# Shaping a nanobody against an Rha family regulator

The target is an Rha family transcriptional regulator from Aquitalea sp. USM4, or possibly one domain of it.

Target sequence: MEPIDKAISLAGNPTRLAKLVGLSQPTVRAWKLREKRIEADNVLKVSAALGYQVTPHELRPDIYPFETDAIPHEFREVLKEGK

Starting nanobody: QVQLVESGGGLVQAGGSLRLSCAVSGRSIGVSSMGWFRQAPGKEREFVATISAREGKTLYADSVKGRFTISRDTAKNMVFLQMNSLKIEDTALYYCAVTYVDLEDGYDDPDLWLYWGQGTQVTVSS

The predicted pose of the binder on its target:
Amino acid sequence: MEPIDKAISLAGNPTRLAKLVGLSQPTVRAWKLREKRIEADNVLKVSAALGYQVTPHELRPDIYPFETDAIPHEFREVLKEGK
Amino acid sequence: QVQLVESGGGLVQAGGSLRLSCAVSGRSIGVSSMGWFRQAPGKEREFVATISAREGKTLYADSVKGRFTISRDTAKNMVFLQMNSLKIEDTALYYCAVTYVDLEDGYDDPDLWLYWGQGTQVTVSS
Repeated sequence: MEPIDKAISLAGNPTRLAKLVGLSQPTVRAWKLREKRIEADNVLKVSAALGYQVTPHELRPDIYPFETDAIPHEFREVLKEGK
Repeated sequence: QVQLVESGGGLVQAGGSLRLSCAVSGRSIGVSSMGWFRQAPGKEREFVATISAREGKTLYADSVKGRFTISRDTAKNMVFLQMNSLKIEDTALYYCAVTYVDLEDGYDDPDLWLYWGQGTQVTVSS
């Protein structure tokens, strides 16, 4: 499952994800349809809104090359325990 | 995946007390904001209380201030709602919810809450 598809699934649907992160539904749909790659700033919004269940590294490994890039320390401990 | 299970609801006389519990599984609540909402028949789901991540800041709907207390036990991964001086108007299905979004002034919008429990019924009789 592609990371953006996982993010949409965790939110429930594209409309829900868009609302959680303060973006339009067409923006999220464009990511789902592979019409646009998720932008760097939106990676952080999406990842944070989902509690880092999808990481910035997973969404854009070209921008966030390390598995814990842009993940606050307190979430790194939760990810270890929750996984 | 994150799951929330509410308990502690029931029938109580006006003026009485109940304590609701919310057991959270799948993820620690230490990094999330937790909230309670309620829905009476024929009404929209309404905000009751929230406790913020990290700082543990609490906020309450005006209708429950001074009567309800939200709290959490991070070690047990549980959230609680102590309800005192219950009124007939408090009758509702009570939901626990979690969000990771910064809820500056949006905390009362149910659409900003990511995961929800199934609810526990509270019925206040005269």

The site was largely helical, combining nonpolar residues (Leu20, Ala49, Leu50, Phe75, Val78) with charged ones (Arg16, Lys19, Glu74) and the loop residues Gly51 and Gln53. The starting nanobody's CDR1 lay around Val78, CDR2 reached Glu74, and CDR3 stretched from Lys19 to Phe75. Numbering is sequential along each chain, not by an antibody scheme.

However believable they look, all structures and binding effects here were computed, not measured. Each design was made from, and compared with, the best one so far: the parent.

## Design 1: L112R

L112R, in CDR3, gave a better predicted binder and became the parent. Leucine had packed against the target's Lys19, whereas arginine hydrogen-bonded to the backbone of Leu20. Its long, donor-rich side chain plausibly suits an exposed carbonyl. The binder's Arg27 also gained packing on Gly51, and its Leu114 on Leu20.

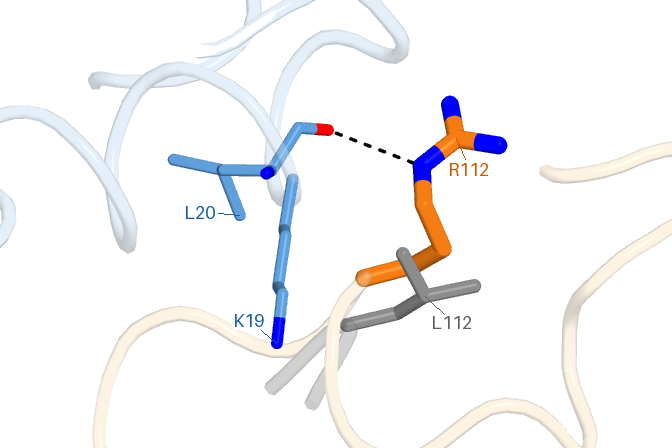
L112R beside Lys19 and Leu20, with the old side chain gray, the new one orange and target residues blue. The close-ups each come from a single predicted structure, whose polar contacts are dashed; the text counts only contacts that most of the models share.

## Design 2: S28T

The CDR1 replacement S28T was inferior by the score and was dropped. Serine had grazed the target's Val78; threonine made no lasting contact. The binder's Ile29 picked up Val78, but its Arg27 lost packing on Gly51 and its Val31 lost Glu74 and Phe75, suggesting that the branched side chain shifted the loop.

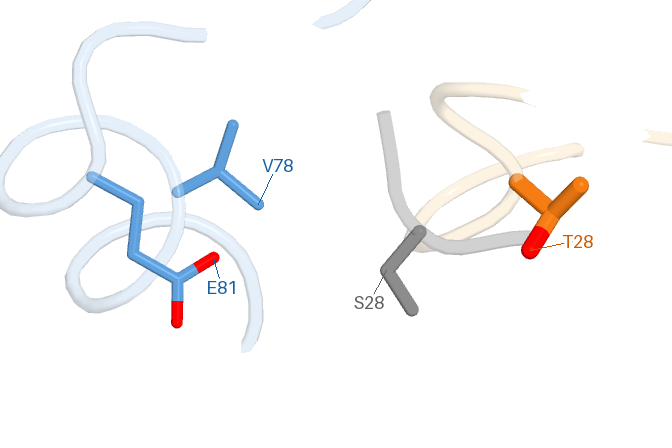
S28T with the target's Val78 and Glu81.

## Design 3: Y100W

Y100W, in CDR3, brought a predicted loss, so the parent stayed. Both rings packed against the target's Ala49, Leu50, Gly51 and Phe75. The larger indole found no new partner, and the binder's Arg27 lost its packing on Gly51, a possible source of the cost.

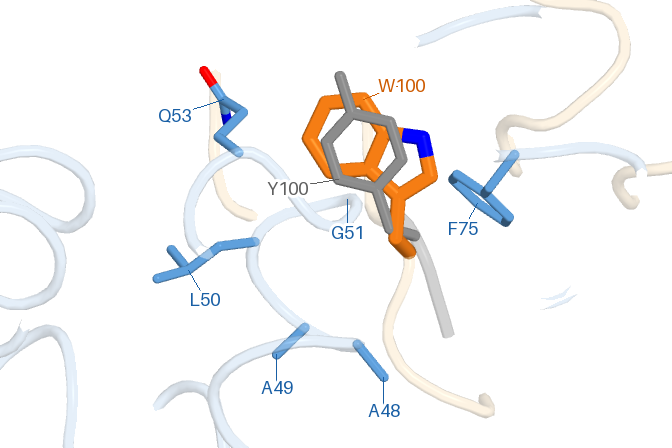
Y100W with the target's Ala48 to Gly51, Gln53 and Phe75.

## Design 4: R27K

With R27K in CDR1, the nanobody was a poorer predicted binder, and arginine stayed. It had hydrogen-bonded to the target's Gly51 backbone and packed on Gly51 and Val78. Lysine only brushed Gln53, Val78 and Leu79. Positive charge alone apparently could not replace arginine's reach and flat guanidinium group.

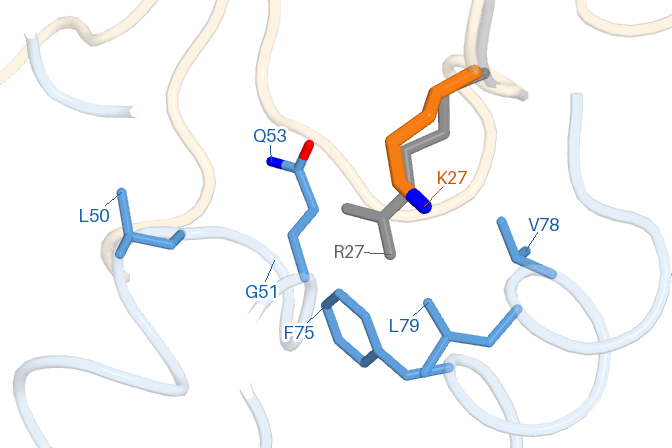
R27K amid the target's Leu50, Gly51, Gln53, Phe75, Val78 and Leu79.

## Design 5: R112Q

R112Q caused a large predicted loss and was discarded. Arginine had bonded to the target's Leu20 backbone, but the glutamine design could not be placed reliably on the target. Glutamine also donates hydrogen bonds, so its shorter reach or missing charge may have mattered.

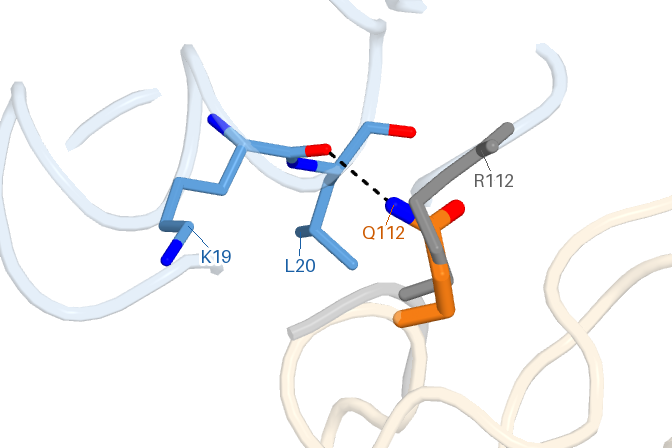
R112Q near the target's Lys19 and Leu20.

## Design 6: V31T

The CDR1 replacement V31T proved inferior to the parent by the score and was not kept. Valine had packed on the target's Glu74, Phe75 and Val78; threonine retained only the first two. It swaps a methyl for a hydroxyl, probably a poor trade on this largely nonpolar surface.

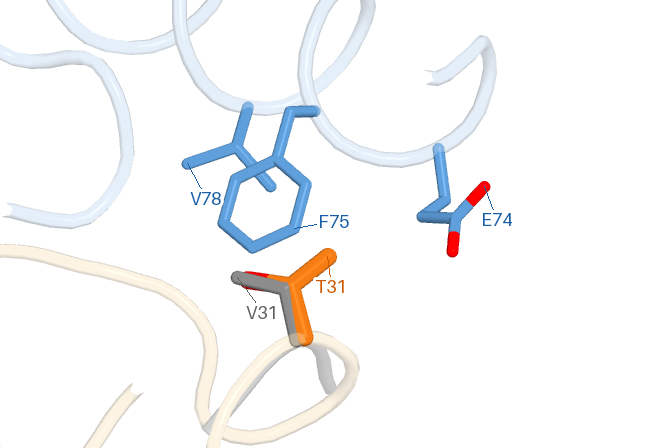
V31T facing the target's Glu74, Phe75 and Val78.

## Design 7: R27S

R27S made a far poorer predicted binder, leaving the parent in place. Little serine held neither of arginine's target partners, Gly51 and Val78. The binder's Val31 also lost all its packing, although its Ile29 moved onto Val78. Arg27 therefore seemed to anchor the surrounding loop.

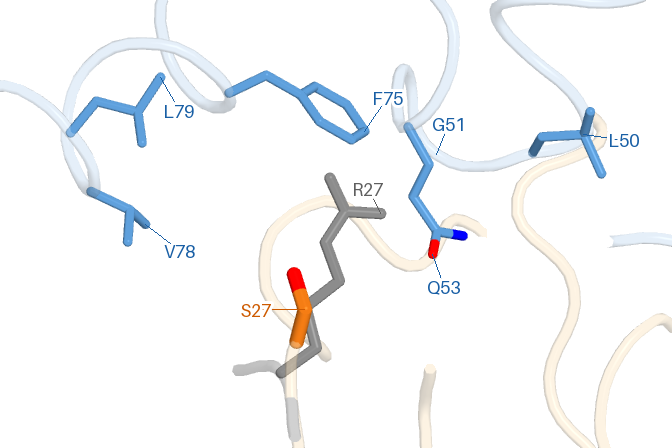
R27S amid the target's Leu50, Gly51, Gln53, Phe75, Val78 and Leu79.

## Design 8: L114V

A large predicted loss followed L114V in CDR3, and leucine stayed. Valine preserved the main-chain hydrogen bond to the target's Arg16 and the packing on Leu20, but no longer reached Leu50. Being one carbon shorter, it was probably too small to bridge the target's two leucines.

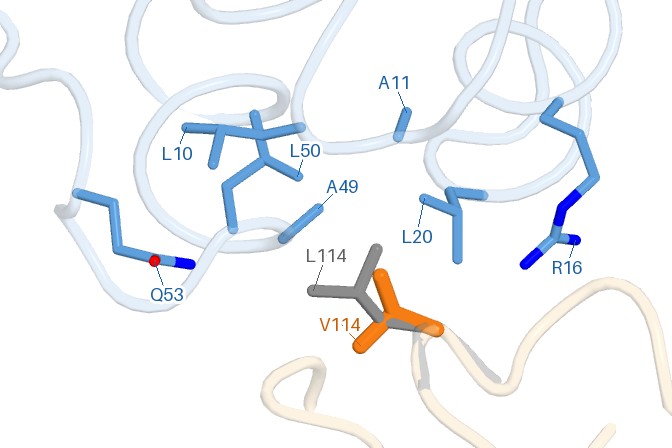
L114V with target residues including Arg16, Leu20 and Leu50.

## Design 9: S33N and Y100W

Together, S33N in CDR1 and Y100W were superior by the score, and both entered the parent. Neither serine nor asparagine at 33 touched the target steadily, and tryptophan kept tyrosine's partners, so the contacts offered no explanation. Y100W alone had been a predicted loss on the same parent, which points to Asn33 or the pairing, but S33N was never tested alone.

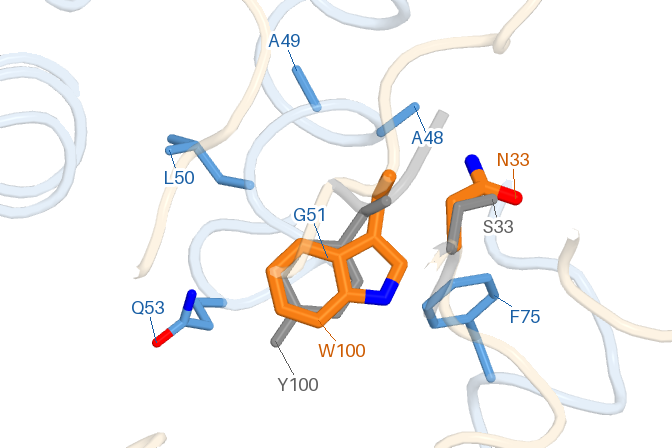
Y100W, in the design also carrying S33N, with the target's Ala48 to Gly51, Gln53 and Phe75.

## Design 10: W113E

W113E, in CDR3, was far inferior by the score and was set aside. Tryptophan had only lightly touched the target's Arg16 and Leu20, yet with glutamate no dependable binding arrangement emerged. Perhaps the ring supported the shape of CDR3 in a way that a smaller, charged side chain could not.

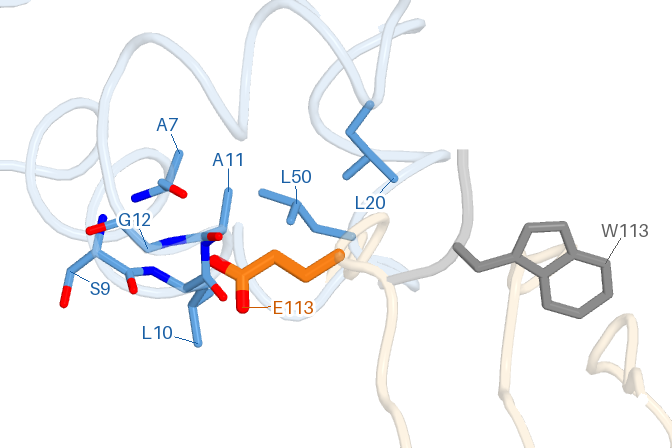
W113E laid onto the parent's pose, with target residues including Leu10, Ala11, Leu20 and Leu50.

## Design 11: D111P

The CDR3 replacement D111P yielded a much poorer predicted binder and went no further. Proline packed on the target's Lys19, as aspartate had, and even made a main-chain hydrogen bond to Arg16. Those contacts did not account for the loss; proline's rigid ring may have strained the loop.

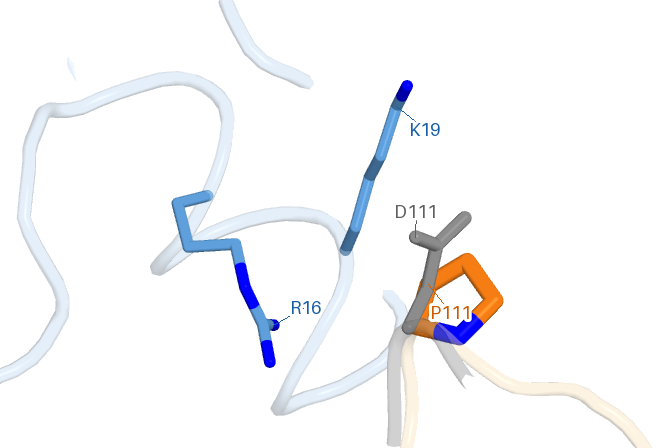
D111P beside the target's Arg16 and Lys19.

## Design 12: E104R and R112L

Combining E104R and R112L in CDR3 produced a large predicted loss, and neither was kept. Position 104 had no stable target contact either way. Leu112 exchanged the hydrogen bond to the target's Leu20 for packing on Lys19, and the binder's Leu114 lost Leu20. The binder's Asp109 gained a salt bridge to Lys19, and its Tyr115 packed on Gln53. This design could not apportion the loss between the replacements.

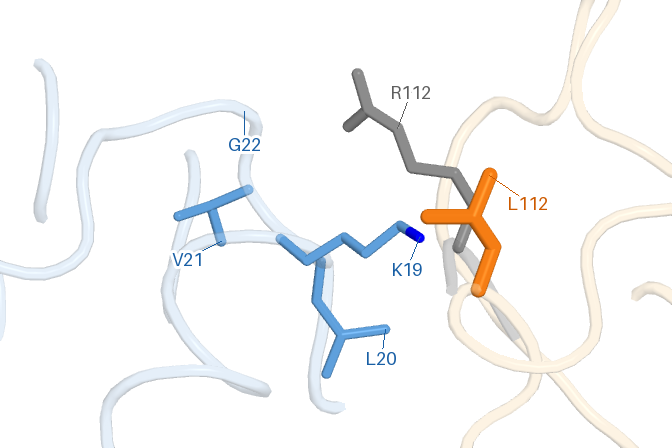
R112L, in the design also carrying E104R, with the target's Lys19 to Gly22.

## Design 13: S28T

Tried on the current parent, S28T was a predicted gain and was carried forward. Threonine again gave up serine's faint touch on the target's Val78, but this time the neighboring CDR1 contacts survived. That did not explain the gain, though it suggested that the effect depended on the background, which now included Asn33 and Trp100.

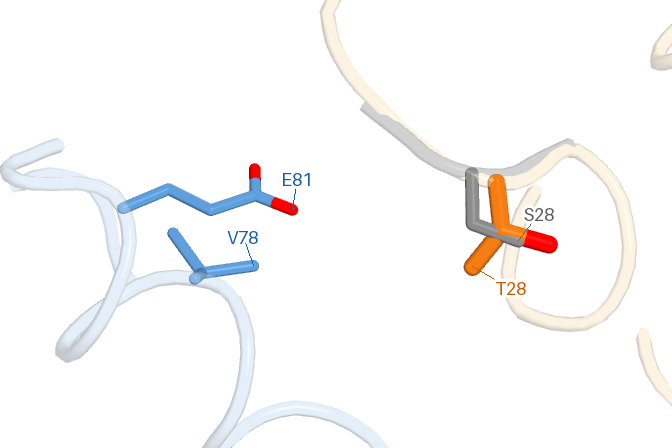
S28T with the target's Val78 and Glu81.

## Design 14: E55D

E55D, in CDR2, was superior by the score and became the parent. Neither acid made sustained contact with the target, and the binder's Asp111 and Trp113 lost main-chain hydrogen bonds to the target's Arg16. Why shortening this side chain helped was unclear from the contacts.

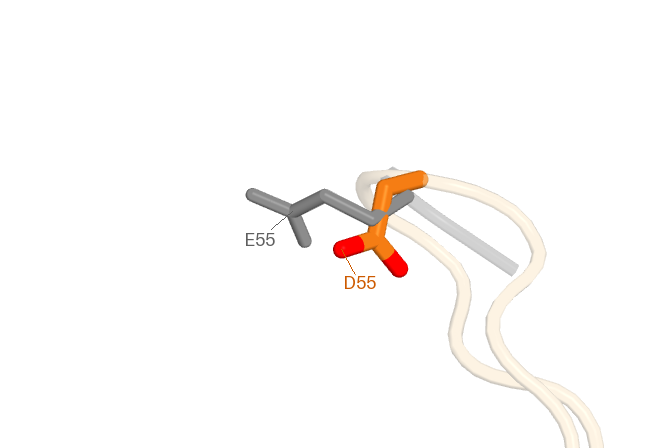
E55D, with no target residue close enough to draw.

## Design 15: V101F

V101F, in CDR3, led to a steep predicted loss, so valine remained. It had packed against the target's Leu20 and Ala49, which phenylalanine merely skimmed. The ring was probably too bulky to settle there. The binder's Trp113 regained its main-chain bond to Arg16, without rescuing the design.

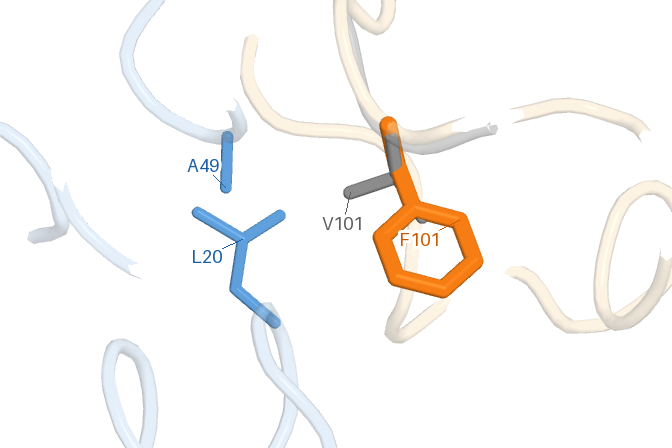
V101F beside the target's Leu20 and Ala49.

## Design 16: Y115D

By the score, Y115D in CDR3 was far inferior, and the parent stood. Tyrosine had hydrogen-bonded to the target's Gln53; aspartate, presumably too short, held no contact. A salt bridge from the binder's Asp111 to Lys19 and a main-chain bond from its Trp113 to Arg16 did not compensate.

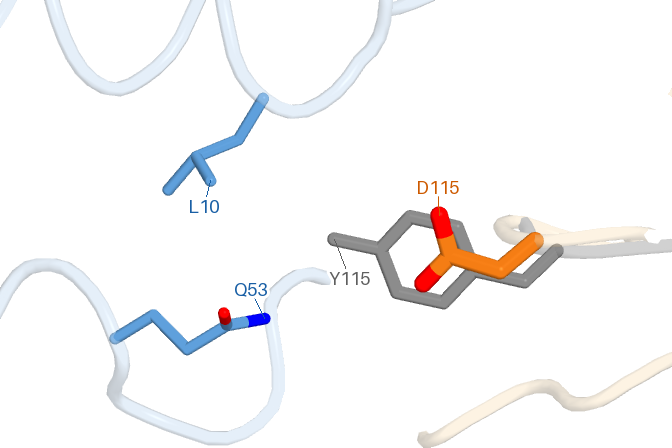
Y115D with the target's Leu10 and Gln53.

## Design 17: R112L

On its own, R112L gave a far poorer predicted binder and was not retained. Leucine packed on the target's Lys19, but its side chain could not hydrogen-bond to Leu20, and the binder's Leu114 lost Leu20 too. The binder's Asp109 and Asp111 gained salt bridges to Lys19, and Asp111 a main-chain bond to Arg16. Engaging Leu20 appeared to be worth more than all of these.

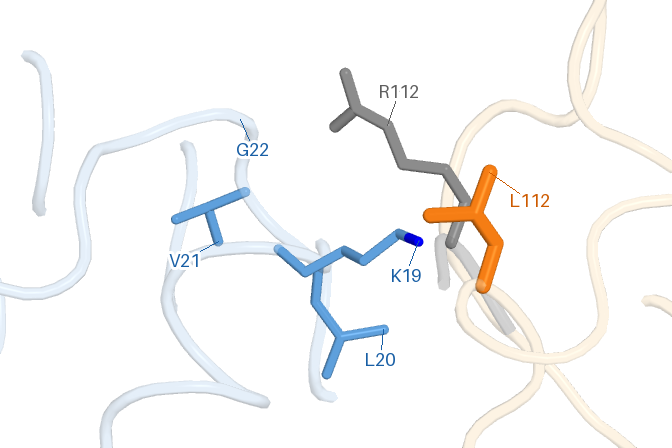
R112L with the target's Lys19 to Gly22.

## Design 18: R112W

R112W resulted in a large predicted loss, and arginine stayed. Tryptophan packed on the target's Lys19 and Leu20 but lacked the hydrogen bond. As with leucine, the binder's Leu114 lost Leu20 while its aspartates gained the same bonds. Bulk was seemingly no substitute for a long, charged donor.

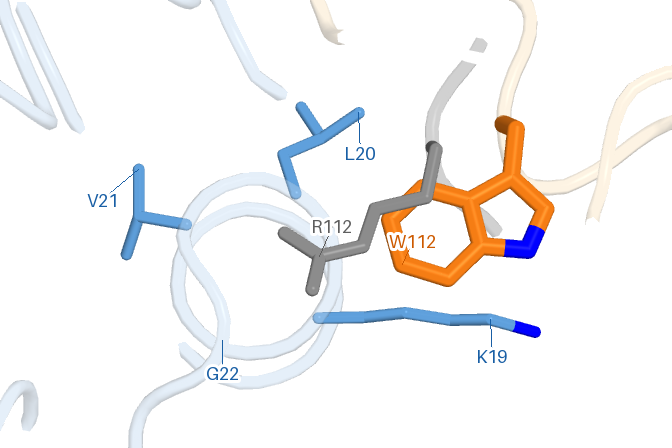
R112W with the target's Lys19 to Gly22.

## Design 19: D111Y

D111Y left the score essentially unchanged, and the parent was retained. Tyrosine packed on the target's Lys19 just as aspartate had. Negative charge thus seemed dispensable here, consistent with proline's cost arising from the backbone.

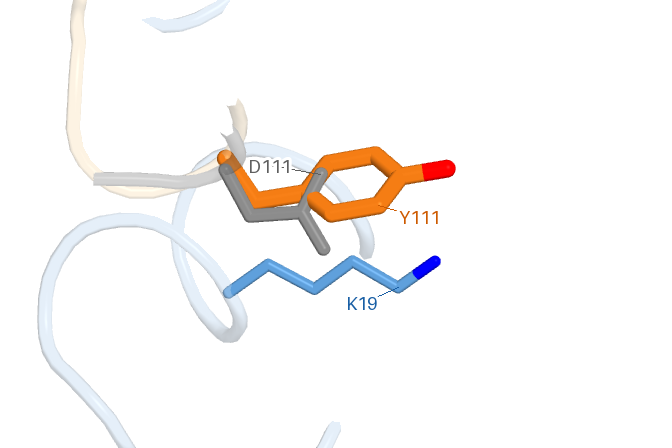
D111Y beside the target's Lys19.

## The final nanobody

Design 14 was the best overall, carrying S28T, S33N, E55D, Y100W and L112R. It was a far better predicted binder than the start, with a confidently modelled interface in which its Thr28 did pack on the target's Val78, and its Arg27 also bonded to the Lys83 backbone.

Final sequence: QVQLVESGGGLVQAGGSLRLSCAVSGRTIGVSNMGWFRQAPGKEREFVATISARDGKTLYADSVKGRFTISRDTAKNMVFLQMNSLKIEDTALYYCAVTWVDLEDGYDDPDRWLYWGQGTQVTVSS

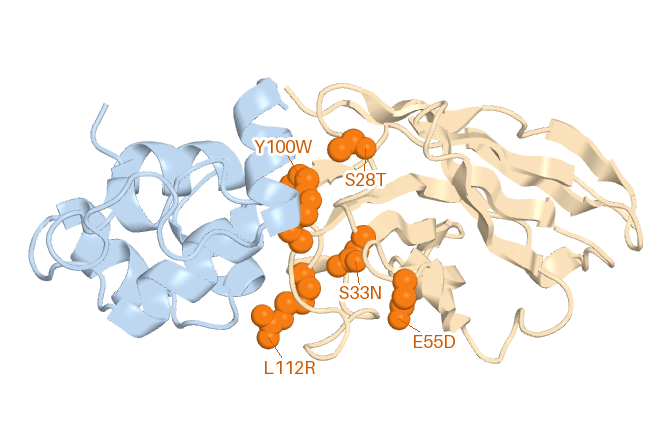
The final complex, with the target pale blue, the binder pale orange and side chains differing from the start as orange spheres.

## What this target wants

The predictions favor arginines at binder positions 27 and 112, hydrogen-bonding to the target's backbone at Gly51 and Leu20. They also favor well-fitted nonpolar side chains: Val31 against Phe75 and Val78, compact Val101 against Leu20 and Ala49, and Leu114 spanning Leu20 and Leu50. An aromatic ring at 100 covered Ala49 to Gly51 and Phe75, while Tyr115 supplied the reach to Gln53.

Position 111 accepted aspartate or tyrosine. Trp100 was favored only alongside Asn33, and Thr28 only once both were present; Asp55 helped for no evident reason.

The predictions argue against replacing either arginine, adding polarity at 31, enlarging 101, shortening 114, or placing proline at 111 or acids at 113 and 115. Salt bridges to the target's Lys19 never made up for losing the hold on Leu20 or Gln53.